User: One phenylalanine stands out on the surface I'm looking at, on a helix with acidic residues around it. The target is a sigma-70 factor of RNA polymerase from Streptosporangiaceae, and the binder is a nanobody. What meets that phenylalanine at the start? Here are the two sequences.
Target: MTISREVIEVDDATLIERSLNEPEIFAVLFDRHAPLLHRYVTRRLGPSEAEDVVADTFLAAFQRRGDYDRGRSDARPWLYGIASNLIGKRRRTETNLYRAYIRSGVHPAEIPGRQLEDGVNTLAVNRPLARALLGLARADRDVLLLVAWAELSYQEVADALAIPPGTVASRLNRARLQIRQALSQEERGE
Starting nanobody: QVQLVESGGGLVQAGGSLRLSCAASGSISSILLMGWYRQAPGKERELVAAIRWRGDSRYYADSVKGRFTISRDNAKNTVYLQMNSLKPEDTAVYYCAAFALGRRGTYWGQGTQVTVSS

A model of the two together, with the target as the first chain:
């Protein structure tokens, strides 16, 4: 079974559309996105859950591929939206990961990321940041981390979570203020 | 590197059963999903069933729900497709696929012929 170089170089919307009649082409979407999605989920839930969430994301994506919006050339909002729902079902795992880090100071899944406006993309989640993240409402944490760790734009986050762009902006602003306040208190308590 | 070896295809009368096997070897710790595709002459390929390499999540095409069961034996690194109540329209070449993290993320078997006579 051979997938041509021409198929490998087309956008996500074309891959998904072709996969309706040539389901083996969906493998190109998997190869393209699974590594970065795995990195994101590892930072959210730790390495023991990340492989399972990525596998379930792509199973769900395959089942739903007929509903994909052909106007969206980039499938990242769609895939990260599915993953965000699955992460939400594992809330205890996320909480336990960060509580263990706060107690011990060792985060099991430190992954390099792009720099962010408020320092959320540091190479390691430090204890003050971990405390601040755990203190956020889940909806605010989802928005913040999709921007910070999945590098989605505000509109892409709105699409991923099926919420209005204004809601993304307000949740992001609230999350950033709460993080800045928590980190500033840690500095003063030095 | 993942290698996939399929077996279990053959000729069977309608209403009969077959079990396909796909043994995985090599860098199997990187596998996330295993699946079975099929392609009949003159028809589009179809993902028949898929299973998470670890855990219980499964997918079945509507055309095989209730008749086919995908399963895994972790000790043998083998995925099975139990095909019951076979119909002539199940006649196809069946391919095993593995979806893994890594530089080359998708691997395919050589295919095994299943023929269902009426």

Expert: It is the target's F30, and the binder's L32 in CDR1 and F99 in CDR3 both pack on it. Nearby, binder L33 rests on target A55 and L59, L101 on A34 and H38, and R54 forms a salt bridge with E51. Residues are counted straight along each chain, not by an antibody scheme. The structures are models, and every verdict on binding is computed from how a structure prediction model rated the interface; nothing here is measured.

User: The first trial pairs L33I in CDR1 with R52S in CDR2. Should I prioritize it when choosing which binders to make?

Expert: Yes, prioritize it; predicted binding rises by a large margin, and both swaps carry forward. I33 keeps the packing on target A55 and L59. R52 had salt bridges with target D52 and D56 but also sat near the like-charged R90; S52 only grazes the surface, while the backbone of binder G55 gains a hydrogen bond to D52. Relief from R90 may help, but the two swaps aren't separated.

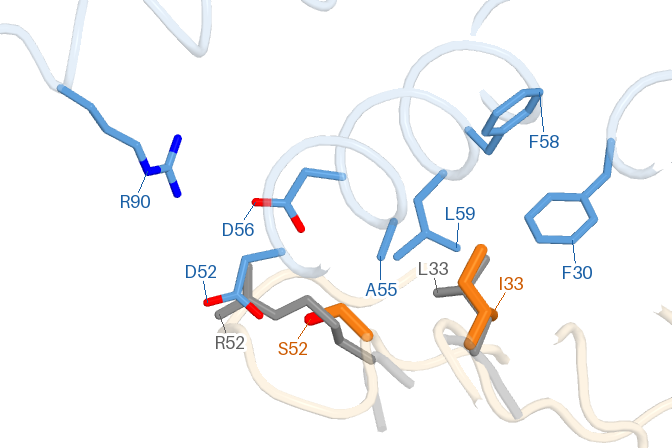
L33I and R52S beside target residues including D52, A55, D56, L59 and R90, with the old side chains gray, the new ones orange and the target's residues blue. Only one of the repeated predictions is pictured each time, with dashes for its possible hydrogen bonds; the discussion ignores those that don't recur across predictions.

User: Next is I51V in CDR2, one greasy side chain for a slightly smaller one. Does predicted binding get better or worse?

Expert: Most likely neither; the prediction is about level, so the parent sequence stays as it was. I51 makes only slight contact with target L59, and V51 does the same. With so little contact to lose, a small trim probably costs little.

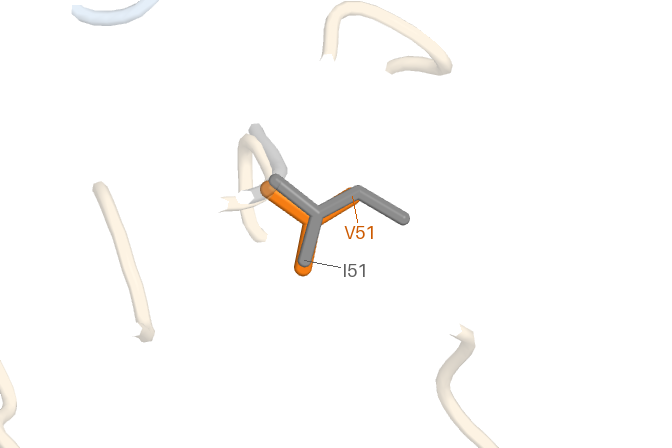
I51V, with no target residue close enough to be drawn.

User: True or false: the trial with L32V and I33L in CDR1 and L101R in CDR3 binds less tightly than the parent sequence does.

Expert: True, by a wide margin in the prediction, so none of the three is kept. V32 still packs on target F30 and V54, and L33 still covers A55 and L59. R101 gains a hydrogen bond to H38 and a salt bridge with E51, but it gives up A34 and comes near the like-charged R114. That charge may be a poor fit there, though the trial can't single out one swap.

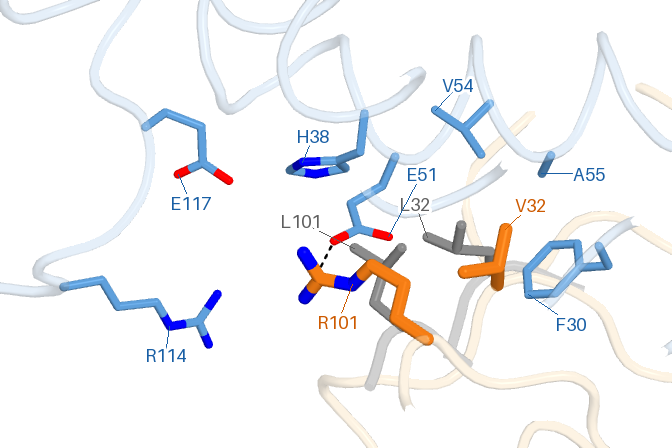
L32V and L101R near target residues including F30, H38, E51, A55 and R114.

User: What about L32I by itself? Does it impair binding?

Expert: No; predicted binding is left intact, about equal to the parent sequence, which keeps L32. I32 holds the same packing on target F30, E51 and V54 and adds A55. The two side chains are equally greasy and alike in size, which probably explains the tie.

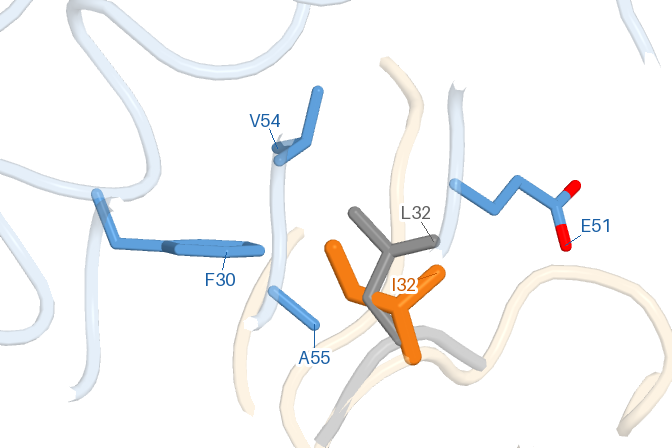
L32I against target F30, E51, V54 and A55.

User: Summarise the binding consequence of I33G, also a single swap in CDR1.

Expert: Strongly reduced binding, as predicted, so I33 stays. In the parent sequence, I33 packs on target A55 and L59. Glycine has no side chain to fill that place, and the model can't settle where residue 33 sits. Losing the greasy contact is the likely reason.

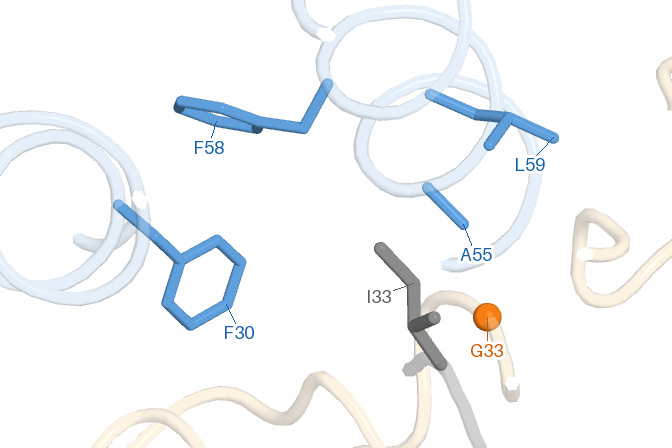
I33G near target F30, A55, F58 and L59.

User: Now D56G in CDR2, which is the binder's own D56, not the target's. Is it one to prioritize?

Expert: Yes, prioritize it; predicted binding improves, and G56 joins the parent sequence. The contacts don't explain why, since neither the aspartate nor the glycine holds a steady contact with the target. Removing a negative charge close to an acidic surface might help, but that is only a guess.

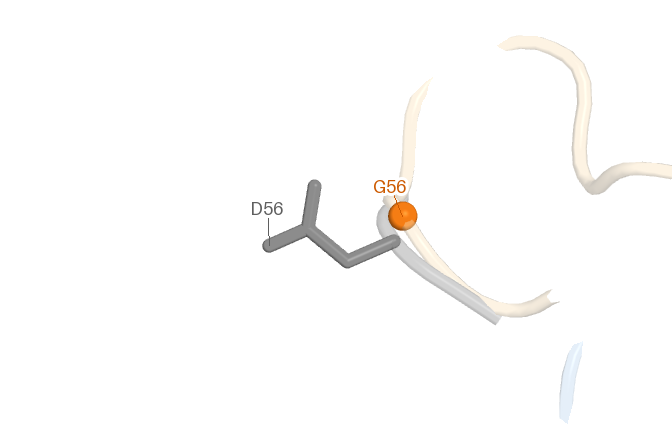
D56G in the binder, with no target residue close enough to be drawn.

User: The next trial joins S57A in CDR2 with A100V and G105L in CDR3. Better or worse?

Expert: Worse, most likely, and by a lot; the parent sequence is unchanged. S57 had a hydrogen bond to target D56, while A57 packs on D56 and L59 instead. The backbone hydrogen bond from G105 to D31 is gone, and V100 touches F30 as lightly as A100 did. Binder Y37, T106 and W108 also lose packing on P23, A27 and E24. The bulk of L105 may disturb its neighbours, but the three swaps can't be told apart.

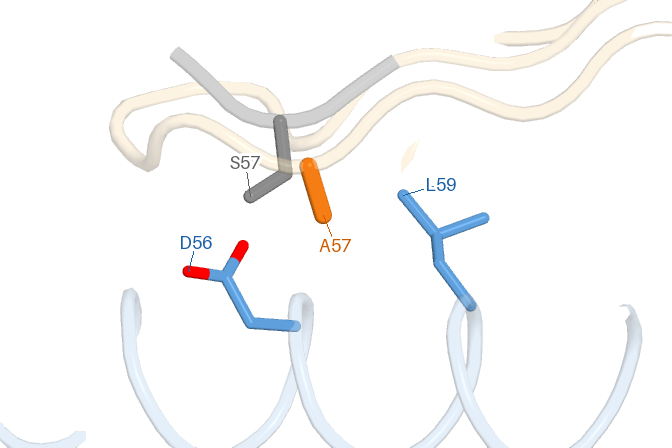
S57A beside target D56 and L59.

User: True or false: S57V in CDR2 with L101Q in CDR3 binds less tightly than the parent sequence.

Expert: True; the predicted drop is large, and neither swap is kept. The parent sequence has S57 hydrogen bonded to target D56 and L101 packed on A34 and H38. The model finds no reliable position for V57 or Q101, so their new contacts can't be read. Valine's side chain can't hydrogen bond and glutamine is less greasy than leucine, so either could contribute.

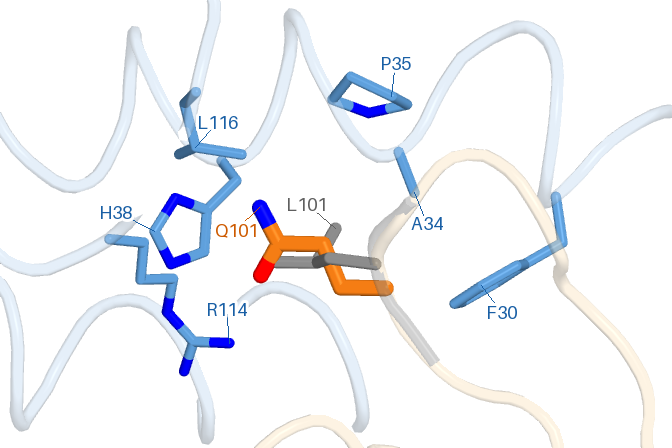
L101Q near target residues including A34, P35, H38 and R114.

User: Would S29T in CDR1, I51P in CDR2 and L101F in CDR3 impair binding?

Expert: Yes, binding is predicted to be badly impaired, and the parent sequence stands. S29 and I51 only brush target E51 and L59, whereas L101 packs on A34 and H38. None of the three new side chains is placed with confidence. Proline stiffens the backbone and phenylalanine is bulkier than leucine; either might upset the fit, and the trial doesn't say which.

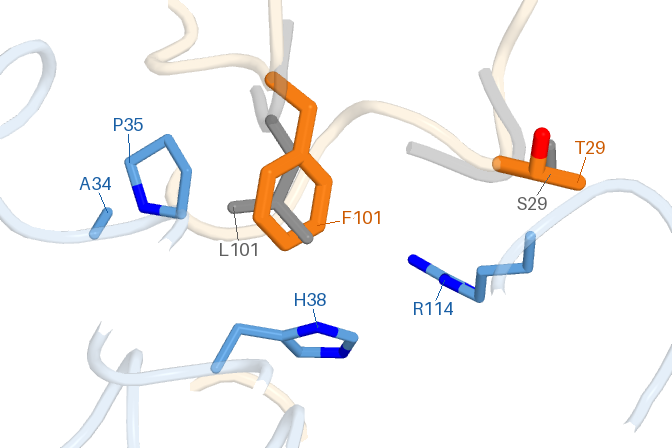
L101F and S29T laid onto the earlier design's pose, near target A34, P35, H38 and R114.

User: Summarise the consequence of S30D with L32N, both in CDR1.

Expert: Essentially unaltered binding, by prediction, so the parent sequence keeps S30 and L32. Residue 30 has no steady contact with the target either way. N32 still packs on target F30 and A55, and its side chain hydrogen bonds to the backbone of E51 and A55. Those bonds may make up for the lost packing on E51 and V54.

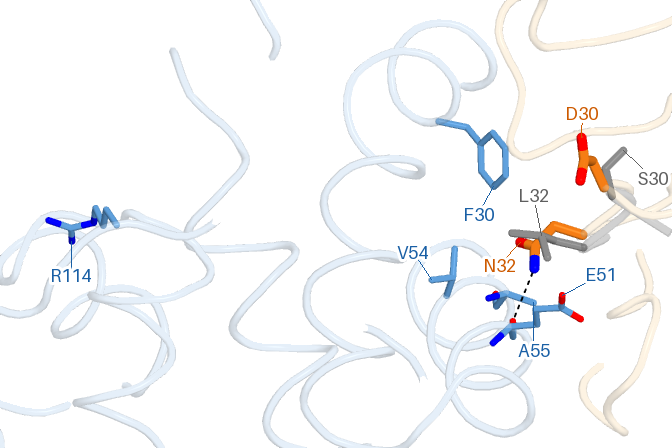
L32N and S30D near target residues including F30, E51, V54 and A55.

User: The next trial puts arginine back with S52R in CDR2 and adds L101R and T106I in CDR3. Should I prioritize it?

Expert: No, deprioritize it; predicted binding falls, and the parent sequence holds. On paper it gains charge pairs: R52 with target D56, R101 with E51, and binder R54 with D52. I106 keeps the packing on A27. But R52 is again close to R90, and R101 no longer packs on A34. Those costs may outweigh the new salt bridges, though the swaps came together.

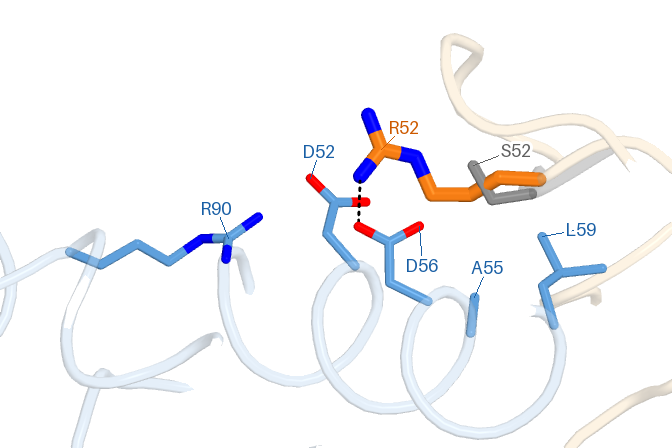
S52R near target D52, A55, D56, L59 and R90.

User: And S57T with R58T in CDR2, plus R103E in CDR3? Better or worse?

Expert: Better, most likely, and all three swaps carry forward. T57 keeps the hydrogen bond to target D56 and also packs on D56 and L59, which its extra methyl group may help with. Residues 58 and 103 have no steady contact before or after, while binder T106 gains a hydrogen bond to D31. The gain belongs to the trio, not to T57 alone.

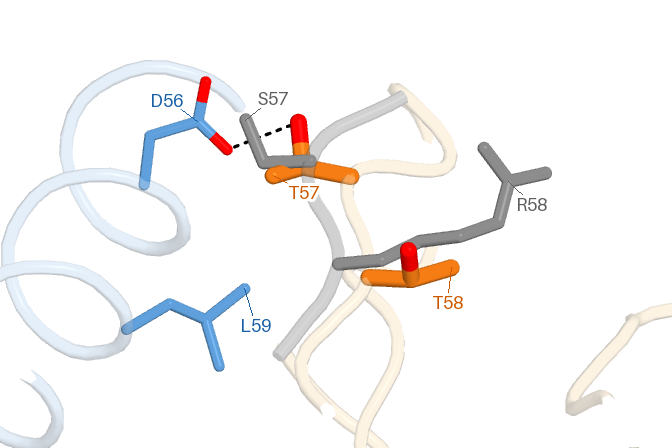
S57T and R58T near target D56 and L59.

User: True or false: G55P, a single swap in CDR2, binds less tightly than the parent sequence.

Expert: True, it is predicted to bind less tightly, so G55 stays. The glycine's backbone hydrogen bond to target D52 disappears, and P55 packs on D52 and D56 instead. Binder S52 gains a hydrogen bond to D56, but R54 shifts its packing from E51 to D52. The new packing probably doesn't repay the lost backbone bond.

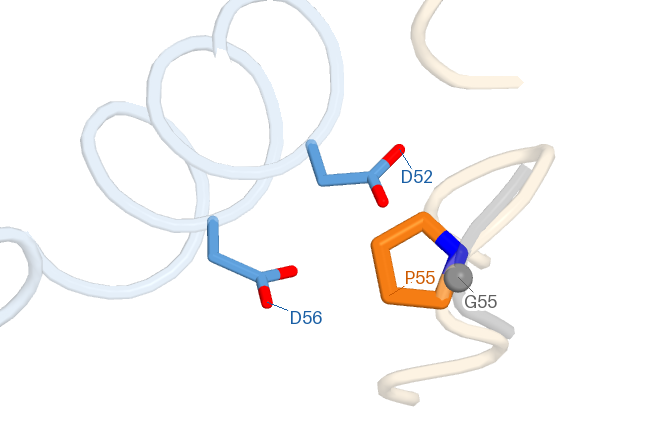
G55P beside target D52 and D56.

User: Does combining R54H and Y59N in CDR2 with T106N in CDR3 impair binding?

Expert: Yes, severely, according to the prediction, and nothing is carried forward. R54 had a salt bridge with target E51 and a hydrogen bond to the backbone of S48; H54 keeps only packing and a hydrogen bond at E51. N59 trades packing on F62 and Q63 for a hydrogen bond to the backbone of L59. N106 keeps T106's contacts with A27 and D31. The lost salt bridge and aromatic ring are both plausible causes, but they aren't separated.

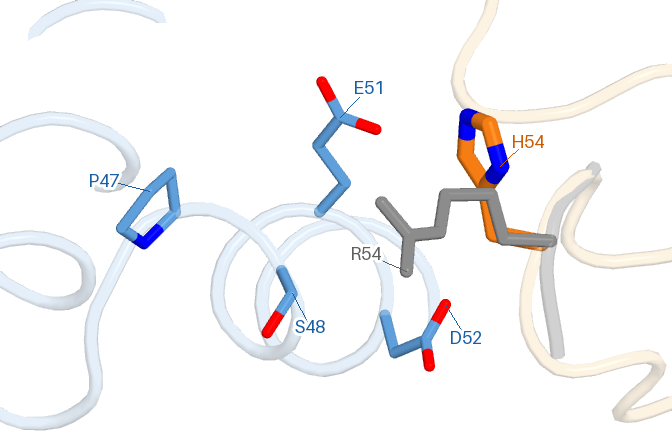
R54H near target P47, S48, E51 and D52.

User: Summarise the consequence of I33T, on its own in CDR1.

Expert: Greatly reduced binding, by prediction, and I33 remains. T33 barely reaches target A55 and L59, where isoleucine packs firmly. Threonine is smaller and more polar, so it is probably a poor match for this greasy spot.

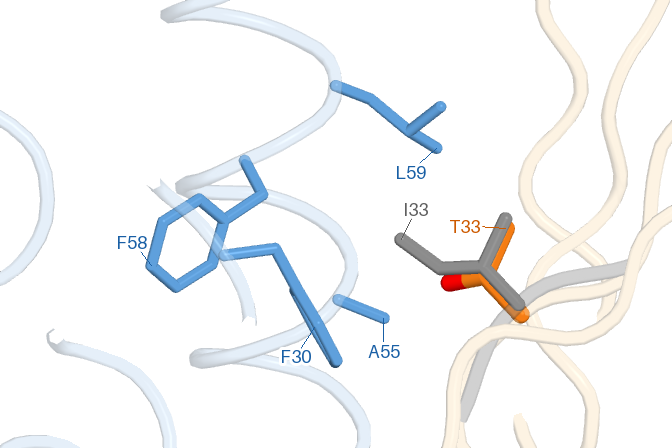
I33T near target F30, A55, F58 and L59.

User: So which sequence comes out best overall?

Expert: The parent sequence left standing after I33T, with L33I, R52S, D56G, S57T, R58T and R103E. It is predicted to bind far better than the starting nanobody, though whether it really binds is unknown.
Final nanobody: QVQLVESGGGLVQAGGSLRLSCAASGSISSILIMGWYRQAPGKERELVAAISWRGGTTYYADSVKGRFTISRDNAKNTVYLQMNSLKPEDTAVYYCAAFALGERGTYWGQGTQVTVSS

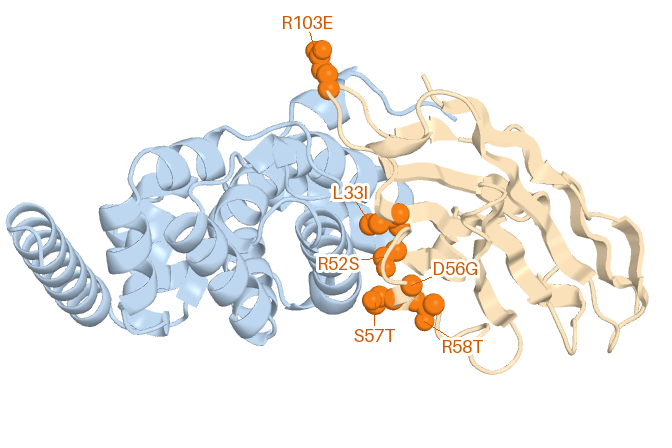
The whole final complex, target pale blue and binder pale orange, with the side chains that differ from the start as orange spheres.

User: What does this target want from a binder, then?

Expert: The predictions favor a greasy side chain at position 33, against target A55 and L59. This is the clearest lesson, because glycine and threonine each fail there alone. Position 32, by F30, is more forgiving: isoleucine matches leucine, and asparagine holds level alongside S30D.

At 101, keep leucine against A34 and H38. Arginine, glutamine and phenylalanine all appear in losing trials, though never alone. In CDR2, keep G55 for its backbone bond to D52, since proline alone does worse. Threonine at 57 can both hydrogen bond to D56 and pack on L59, and glycine at 56 helps for reasons the contacts don't show.

Acidic residues invite positive charge, but placement matters. R54 pairs with E51 and looks worth keeping, as does the aromatic Y59 on F62 and Q63, though the two were only changed together. Arginine at 52 comes close to R90, and serine there is the safer choice, again without an isolated test. R45 with E24 and F99 on A27 and F30 also carry contacts, but no trial changes them. Above all, avoid trading a snug greasy contact for an extra salt bridge and assuming it's a gain.